Editing an antibody Fv against ThiS

The target was the thiamine biosynthesis protein ThiS from Desulfotignum: MEIELRLYGGLNRYAPDGQTCSACLVAPSATISDAVTRLGIPGTVHITVLRNGRREDMSTRLEPGDTLTLLPDIDGG

The starting design was an antibody Fv: VH: EVQLVQSGAEVKKPGSSVKVSCKASGYTFTNSLINWVRQAPGQGLEWMGEIDLLSDDTFYAQKFQGRVTITADKSTSTAYMELSSLRSEDTAVYYCAREQFDVEKLGMFDYWGQGTTVTVSS VL: DIQMTQSPSSLSASVGDRVTITCRISENVYSMLAWYQQKPGKAPKLLIYAADSLEDGVPSRFSGSGSGTDFTLTISSLQPEDFATYYCQHGKKMILTFGQGTKLEIK

Folding the sequences together gives this model.
């Protein structure tokens, strides 16, 4: 199934083609965790993940056409 | 408090370039994005592009790709937008606007500069 | 591209009236929608973010509602300073789009 992946704050460097916004194919019934883990973001990089503009449990299953947004954790914003 | 102060009005000839500045104050400049939006006389708002100040990545609207360059000087907390190969239809007010890495406000512009009028005439 | 259509394009109303402005979007943007007010000669001002959240310093007579493809800005009791142009804007994709605007004038 296809989702849209949006990467802010330099996180696009972990995407396969370095794009800040891209279509991404994931397995049927993939979770947020499954999609994010595939990027290989180092554990030292703290991020916030949004599904369709909302923070959801990482075990949440994705649906076709979902937008998954990743941004770095920034204090004082 | 939070302010975005833009450079003054410009009058340009077709085929030239203009560079508009946007000086930010009252917040941490590098933890944000700066967006550029223009408004032709009597018209609506048109998004031109953005710079992610955490990474220096830029993204431009397709209409302006190849003509617009967005840059920043982090030491002076100033963003710049340069538009080249100017035409009469580029006559507009050009705004800079702040976008924060905020869960609820991502893609939305909470503070705007006062605008810079650019007039392109022969 | 995501297309956005505001209705009406212009509107005349009296002080004290309840006013509604709508924004229809060509695809589901969930709650990723903002409303801006712009007075002549001034920069736009953010009124509503996340479809229904009031920006700090904006009077409580302004409210937003809707999700998905259909959104509404409501002014519950129109004041003289509310005569302006209103724009909706989605934040779903990297390419950001504004509605064409709704001009609110004194009747």
């Amino acid at each position: 199934m296809e989702i849209e992946l949006r990467l802010y704050g330099g996180l696009n460097r972990y995407a396969p083609d370095g794009q800040t916004c891209s279509a991404c194919l994931v397995a049927p019934s993939a979770t947020i965790s499954d999609a994010v883990t595939r990027l290989g973001i180092p554990g030292t990089v703290h991020i916030t993940v949004l599904r369709n503009g909302r923070r959801e449990d990482m075990s949440t299953r994705l649906e076709p056409g979902d937008t998954l947004t990743l941004l770095p954790d920034i204090d004082g914003g | 408090e939070v302010q975005l102060v833009q450079s003054g009005a410009e009058v340009k000839k077709p085929g030239s370039s203009v560079k508009v500045s946007c000086k930010a104050s009252g917040y941490t400049f590098t933890n944000s994005l700066i967006n550029w939006v223009r408004q032709a006389p009597g018209q609506g708002l048109e998004w031109m592009g953005e710079i992610d100040l955490l990474s220096d990545d830029t993204f431009y609207a397709q209409k302006f790709q190849g003509r617009v360059t967005i840059t920043a000087d982090k030491s002076t907390s100033t963003a710049y937008m340069e538009l080249s190969s100017l035409r009469s239809e580029d006559t507009a007010v050009y705004y800079c606007a702040r976008e924060q890495f905020d869960v609820e406000k991502l893609g939305m512009f909470d503070y705007w500069g006062q605008g810079t009028t650019v007039t392109v005439s022969s | 591209d995501i297309q956005m259509t505001q209705s009406p394009s212009s509107l005349s109303a009296s002080v004290g009236d309840r006013v509604t402005i709508t924004c229809r979007i060509s695809e589901n943007v969930y709650s990723m929608l903002a409303w801006y007010q712009q007075k002549p000669g001034k920069a736009p001002k953010l009124l509503i973010y996340a479809a229904d959240s009031l920006e700090d310093g904006v009077p409580s007579r302004f409210s937003g509602s809707g999700s998905g493809t259909d959104f509404t800005l409501t002014i519950s009791s129109l004041q003289p300073e509310d005569f302006a142009t209103y724009y909706c804007q989605h934040g779903k994709k990297m390419i950001l789009t504004f509605g064409q605007g709704t001009k609110l004038e004194i009747k």

Heavy- and light-chain residues carry H: and L:, target residues have no prefix, and numbering runs sequentially along each chain. All structures and outcomes here were computed, and none was checked by experiment.

The heavy chain covered the target's Y8–G9 loop. H:L33 and H:L106 lay against Y8, H:D52 hydrogen-bonded to the G9 backbone, and H:F101 spanned Y8, G9, L71 and I74. In the light chain, CDR-L3 met the strand bearing E4 and R6, while CDR-L1 rested on the N52–G53 loop. Each mutant was made from, and compared with, the best design so far, called the template.

1. After L:M32F, the predicted interface was less stable. The phenylalanine in CDR-L1 lay against N52 and G53 just as methionine had, so the contacts did not explain the loss. A flexible chain may follow this loop better than a rigid ring.

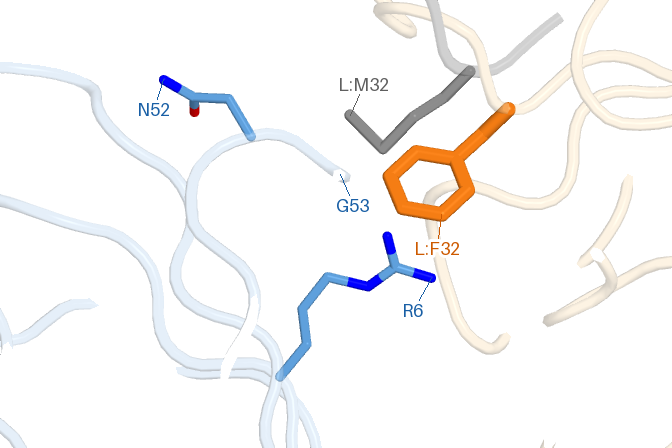
L:M32F near target R6, N52 and G53, with the old side chain gray, the new one orange and target residues blue. In every panel, a dashed line is a polar contact in that particular model; the text counts only contacts that most of the models share.

2. With H:D52P, affinity was expected to decrease sharply. The aspartate in CDR-H2 had hydrogen-bonded to the G9 backbone, and the mutant could not be placed on the target with confidence. Proline cannot make that side-chain bond and may also have distorted the CDR.

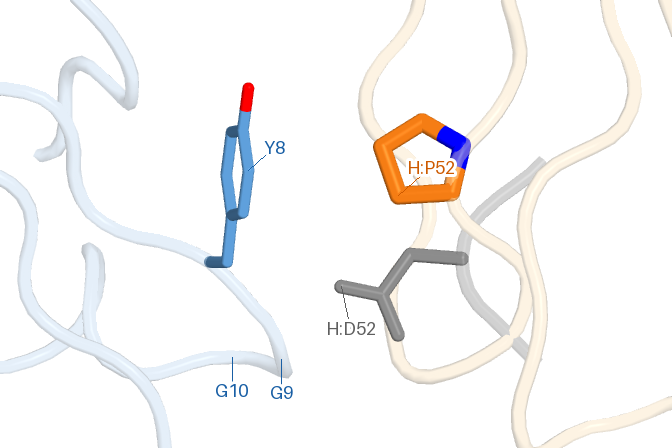
H:D52P with target Y8, G9 and G10.

3. The L:M32N mutant's modelled grip was looser than the template's. Asparagine kept no lasting hold on N52 or G53. Elsewhere H:F59 reached T20, but the H:D57 bond to N12 and the L:K93 salt bridge to E4 were among the losses. With both a ring and a short amide faring worse, methionine's long, pliable, nonpolar chain seemed to suit this spot.

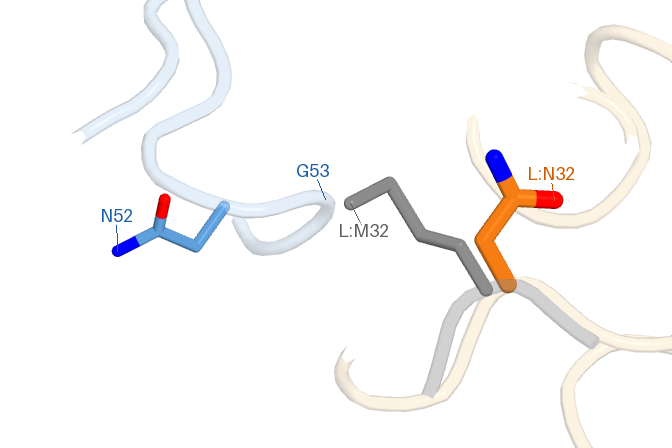
L:M32N with target N52 and G53.

4. Mutant H:E99D+H:F101Y+L:G91D behaved, in prediction, much like the template, which was retained. H:Y101 hydrogen-bonded to the G9 backbone and reached P72 but left Y8, and H:D99 lost the glutamate's faint touch on Y8. L:D91 added a salt bridge to R6, while L:K92 lost its backbone bond to R6 and L:K93 traded its E4 salt bridge for a backbone bond. Gains and losses may have cancelled.

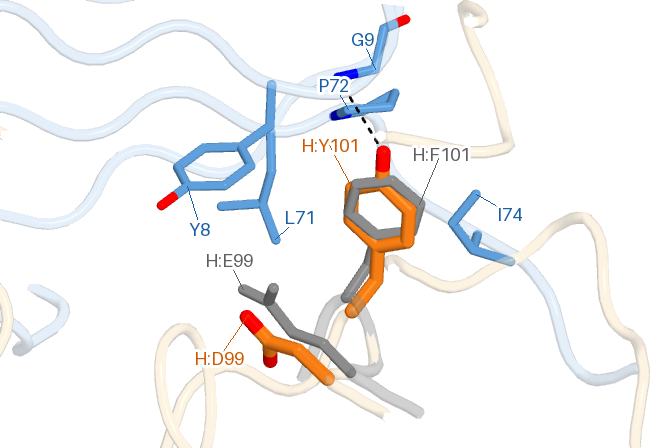
H:F101Y and H:E99D with target Y8, G9, L71, P72 and I74.

5. H:L33I+H:S55G+L:L96R seemed to enhance computed affinity, and this mutant became the template. The contacts offered little explanation. H:I33 lay against Y8 as leucine had, and H:G55 only grazed G9 and G10, where serine had rested on G9. L:R96 even put a positive charge near R6, where leucine had made no lasting contact. Glycine may have eased the CDR-H2 turn, but no single edit could be credited.

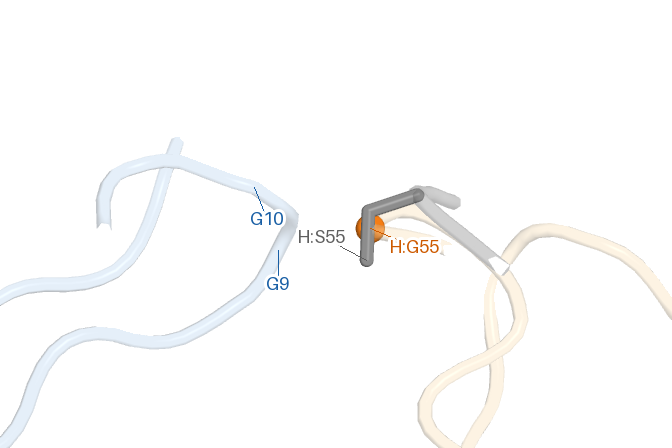
H:S55G with target G9 and G10.

6. Modelling suggested that, upon H:I33R+L:Y30W+L:M94L, the binder lost affinity. H:R33 still met Y8, and L:W30 kept tyrosine's hydrogen bond and contact with N52. L:L94, however, merely brushed T20 and C21, whereas methionine had lain against R6, Y8 and C21. That retreat, or the new charge beside Y8, could have been responsible.

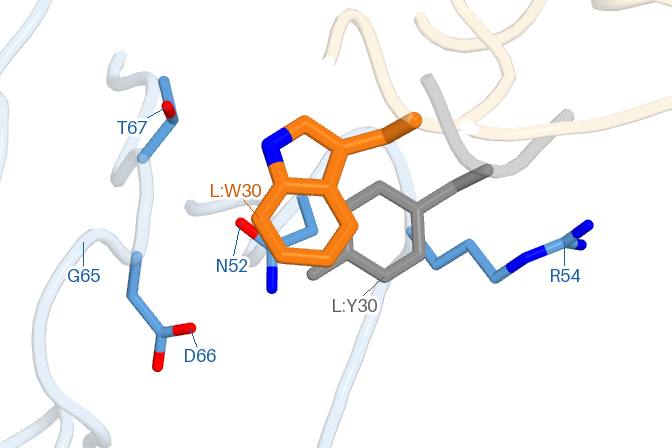
L:Y30W with target N52, R54, G65, D66 and T67.

7. The predicted interface after L:M94I was more stable, and the edit was carried forward. Isoleucine gave up Y8 and C21, settled against E4 and R6, and made a backbone hydrogen bond to E4. Side chains branched at the beta carbon favor an extended backbone, which may have helped CDR-L3 pair with the target strand. H:E50 and H:D52 also engaged Y8, and L:K92 bonded to the G65 backbone, although some heavy-chain contacts with I74, G9 and Y8 lapsed.

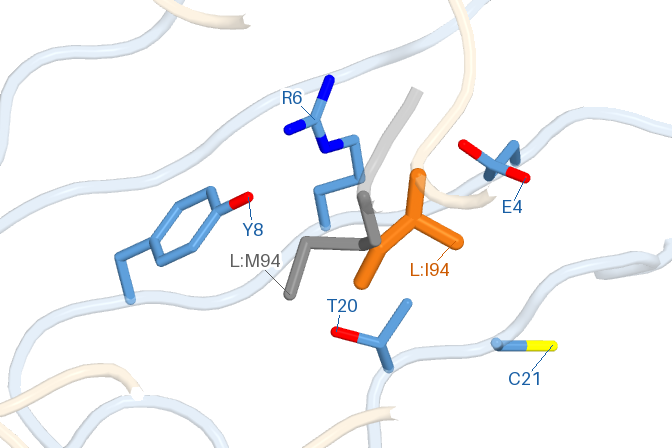
L:M94I with target E4, R6, Y8, T20 and C21.

8. With H:L53V, affinity was expected to increase, and the edit joined the template. Neither side chain held the target, but the neighbors changed. H:D52 bonded to the G10 backbone, H:L54 settled on G10, and the H:G55 backbone bonded to N12. L:R96 also no longer sat close to R6. The smaller valine probably acted indirectly, letting CDR-H2 seat more closely.

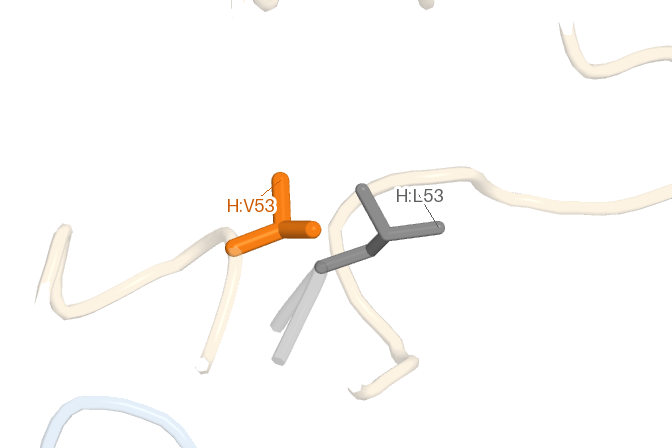
H:L53V, with no target residue near enough to be drawn.

9. The L:S31N mutant's predicted grip was about as tight as before, and the edit was not kept. Both small polar side chains only skimmed R54, suggesting a peripheral position. The loss of a hydrogen bond from L:K92 to N52 carried no evident cost.

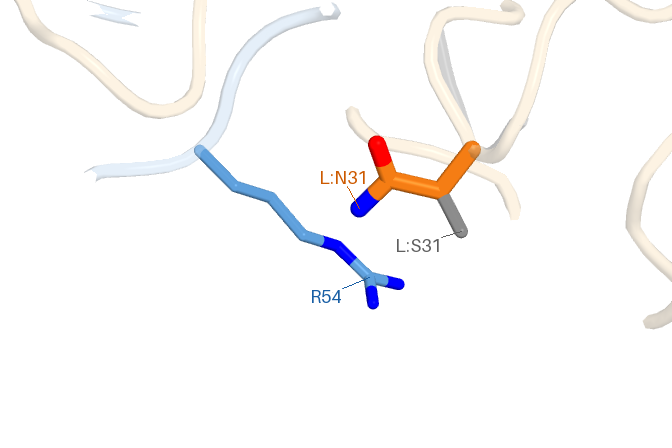
L:S31N with target R54.

10. Mutant H:V103L was modelled as roughly equivalent to the template, so valine stayed. Leucine at this CDR-H3 position kept the contact with L50 and reached T48, while H:L106 let go of L71. One nonpolar contact appeared to have been exchanged for another.

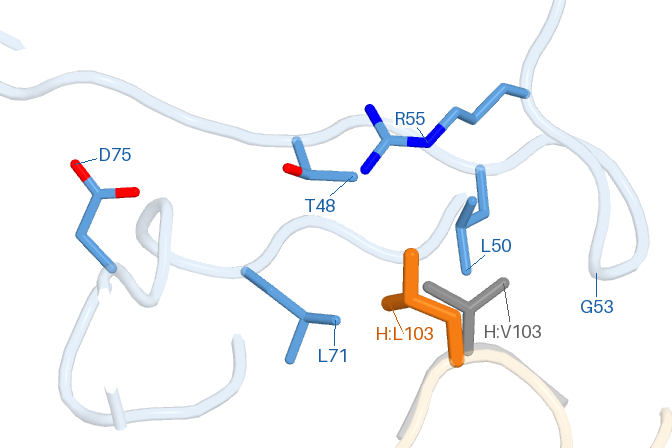
H:V103L with target T48, L50, G53, R55, L71 and D75.

11. H:G55A seemed to diminish predicted affinity. Alanine lost glycine's backbone bond to N12 and only grazed G10 and N12. H:D52 and H:L54 came away from G10, and H:D57 from N12. Even a methyl group may have crowded this turn or disfavored a backbone shape that glycine adopts easily.

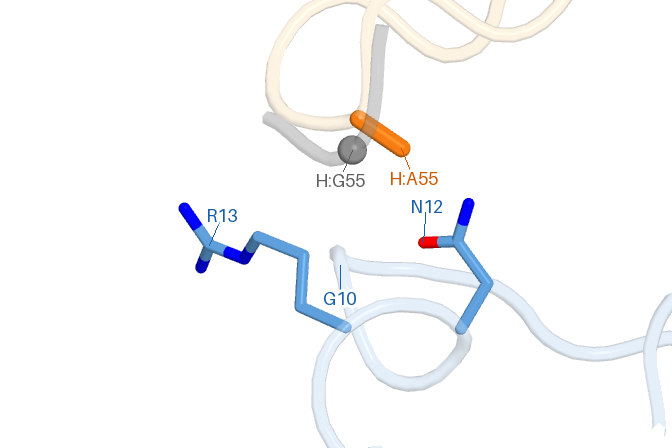
H:G55A with target G10, N12 and R13.

12. Modelling suggested that, upon H:G55S+H:V103L+L:Y30G, the binder lost a great deal of affinity. Like alanine, H:S55 lost the backbone bond to N12, and its neighbors left G10, though H:D57 gained a bond to N12. L:G30 gave up tyrosine's hold on N52, and L:R96 was again near R6. H:L103 touched T48, L50 and I74. Since that edit had been neutral alone, the other two were the likelier causes.

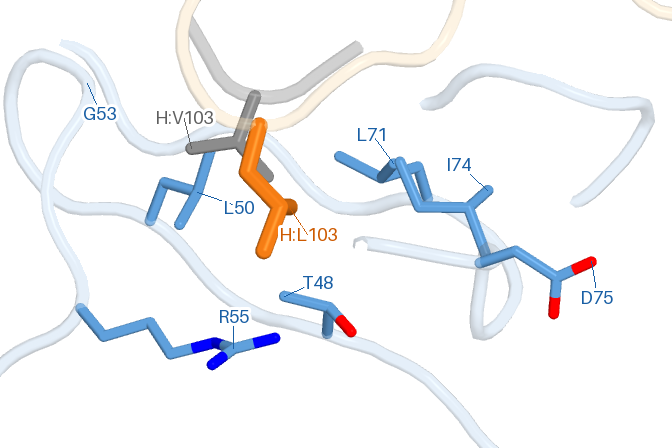
H:V103L with target T48, L50, G53, R55, L71, I74 and D75.

13. After L:I94W, the computed interface was far less stable. Tryptophan lay against R6 and C21 but lost isoleucine's contact and backbone bond with E4. Across the interface, H:D52 and H:L54 left G10, and H:D57 moved from N12 to T20. The bulky ring probably shifted the whole Fv on the target.

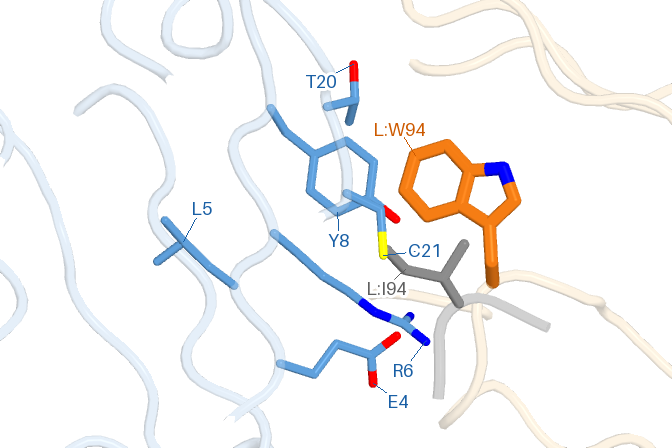
L:I94W with target E4, L5, R6, Y8, T20 and C21.

14. With H:L54V+L:Y30W+L:R96Y, affinity was expected to fall steeply. H:V54 reached G9 but no longer G10, and L:W30 stayed against N52 without the hydrogen bond. L:Y96 bonded to R6 and Y8, where arginine had only brushed Y8. Those gains apparently could not offset a loosened CDR-H2, in which H:D52 lost Y8 and G10 and H:G55 lost N12. The edits' individual shares remained unknown.

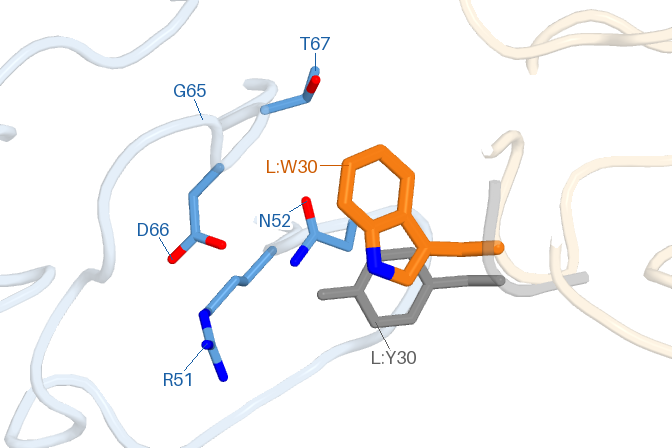
L:Y30W with target R51, N52, G65, D66 and T67.

15. The modelled grip of H:L106P+L:K93T+L:I94R was much looser than the template's. H:P106 touched L50 instead of L71. L:T93 only skimmed E4 and R6, losing lysine's bonds to R6 and G65. L:R94 kept the backbone bond to E4 but set its positive charge beside R6. H:E99 gained a salt bridge to R6, yet CDR-H2 again lost its hold on G10 and its backbone bond to N12. Any of the edits could have contributed.

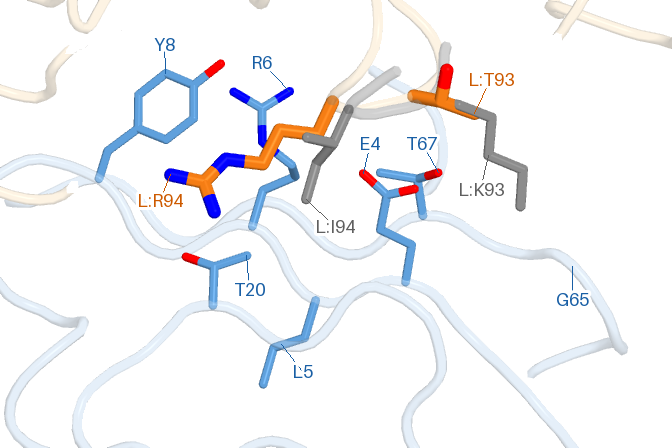
L:I94R and L:K93T with target E4, L5, R6, Y8, T20, G65 and T67.

The best design overall was mutant 8, carrying H:L33I+H:L53V+H:S55G+L:M94I+L:L96R. It was predicted to bind far better than the start, with a confidently modelled interface.

Its sequence was: VH: EVQLVQSGAEVKKPGSSVKVSCKASGYTFTNSIINWVRQAPGQGLEWMGEIDVLGDDTFYAQKFQGRVTITADKSTSTAYMELSSLRSEDTAVYYCAREQFDVEKLGMFDYWGQGTTVTVSS VL: DIQMTQSPSSLSASVGDRVTITCRISENVYSMLAWYQQKPGKAPKLLIYAADSLEDGVPSRFSGSGSGTDFTLTISSLQPEDFATYYCQHGKKIIRTFGQGTKLEIK

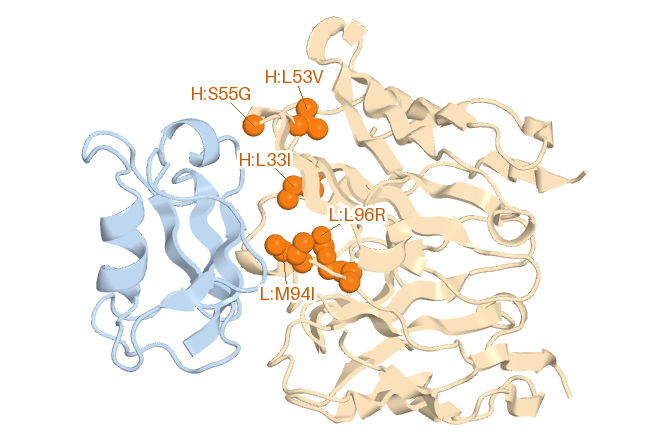
The final complex, with the target pale blue, the binder pale orange and side chains that differ from the start as orange spheres.

The predictions favored a binder that fitted closely against two neighboring stretches of ThiS. Along Y8 to N12, where G9 and G10 leave the backbone accessible, they favored aspartate at H:52 to bond to it, glycine at H:55, and valine at H:53, apparently to seat the turn. H:L54 covered the glycines, while H:I33, H:E50 and H:F101 surrounded Y8. Along the E4–R6 strand, they favored backbone hydrogen bonds from L:G91 through L:I94, with compact, branched isoleucine at L:94.

Around these anchors, the favored design had methionine at L:32 and tyrosine at L:30 on the N52 loop, L:K92 reaching G65 and T67, and nonpolar CDR-H3 side chains on L50 and L71. L:31 and H:103 tolerated the conservative edits tried. The predictions argued against proline at H:52, added bulk at H:55, tryptophan at L:94, and phenylalanine or asparagine at L:32. New polar contacts with R6 brought no net gain in the combinations tried, and mutants that pulled CDR-H2 off G10 consistently fared worse.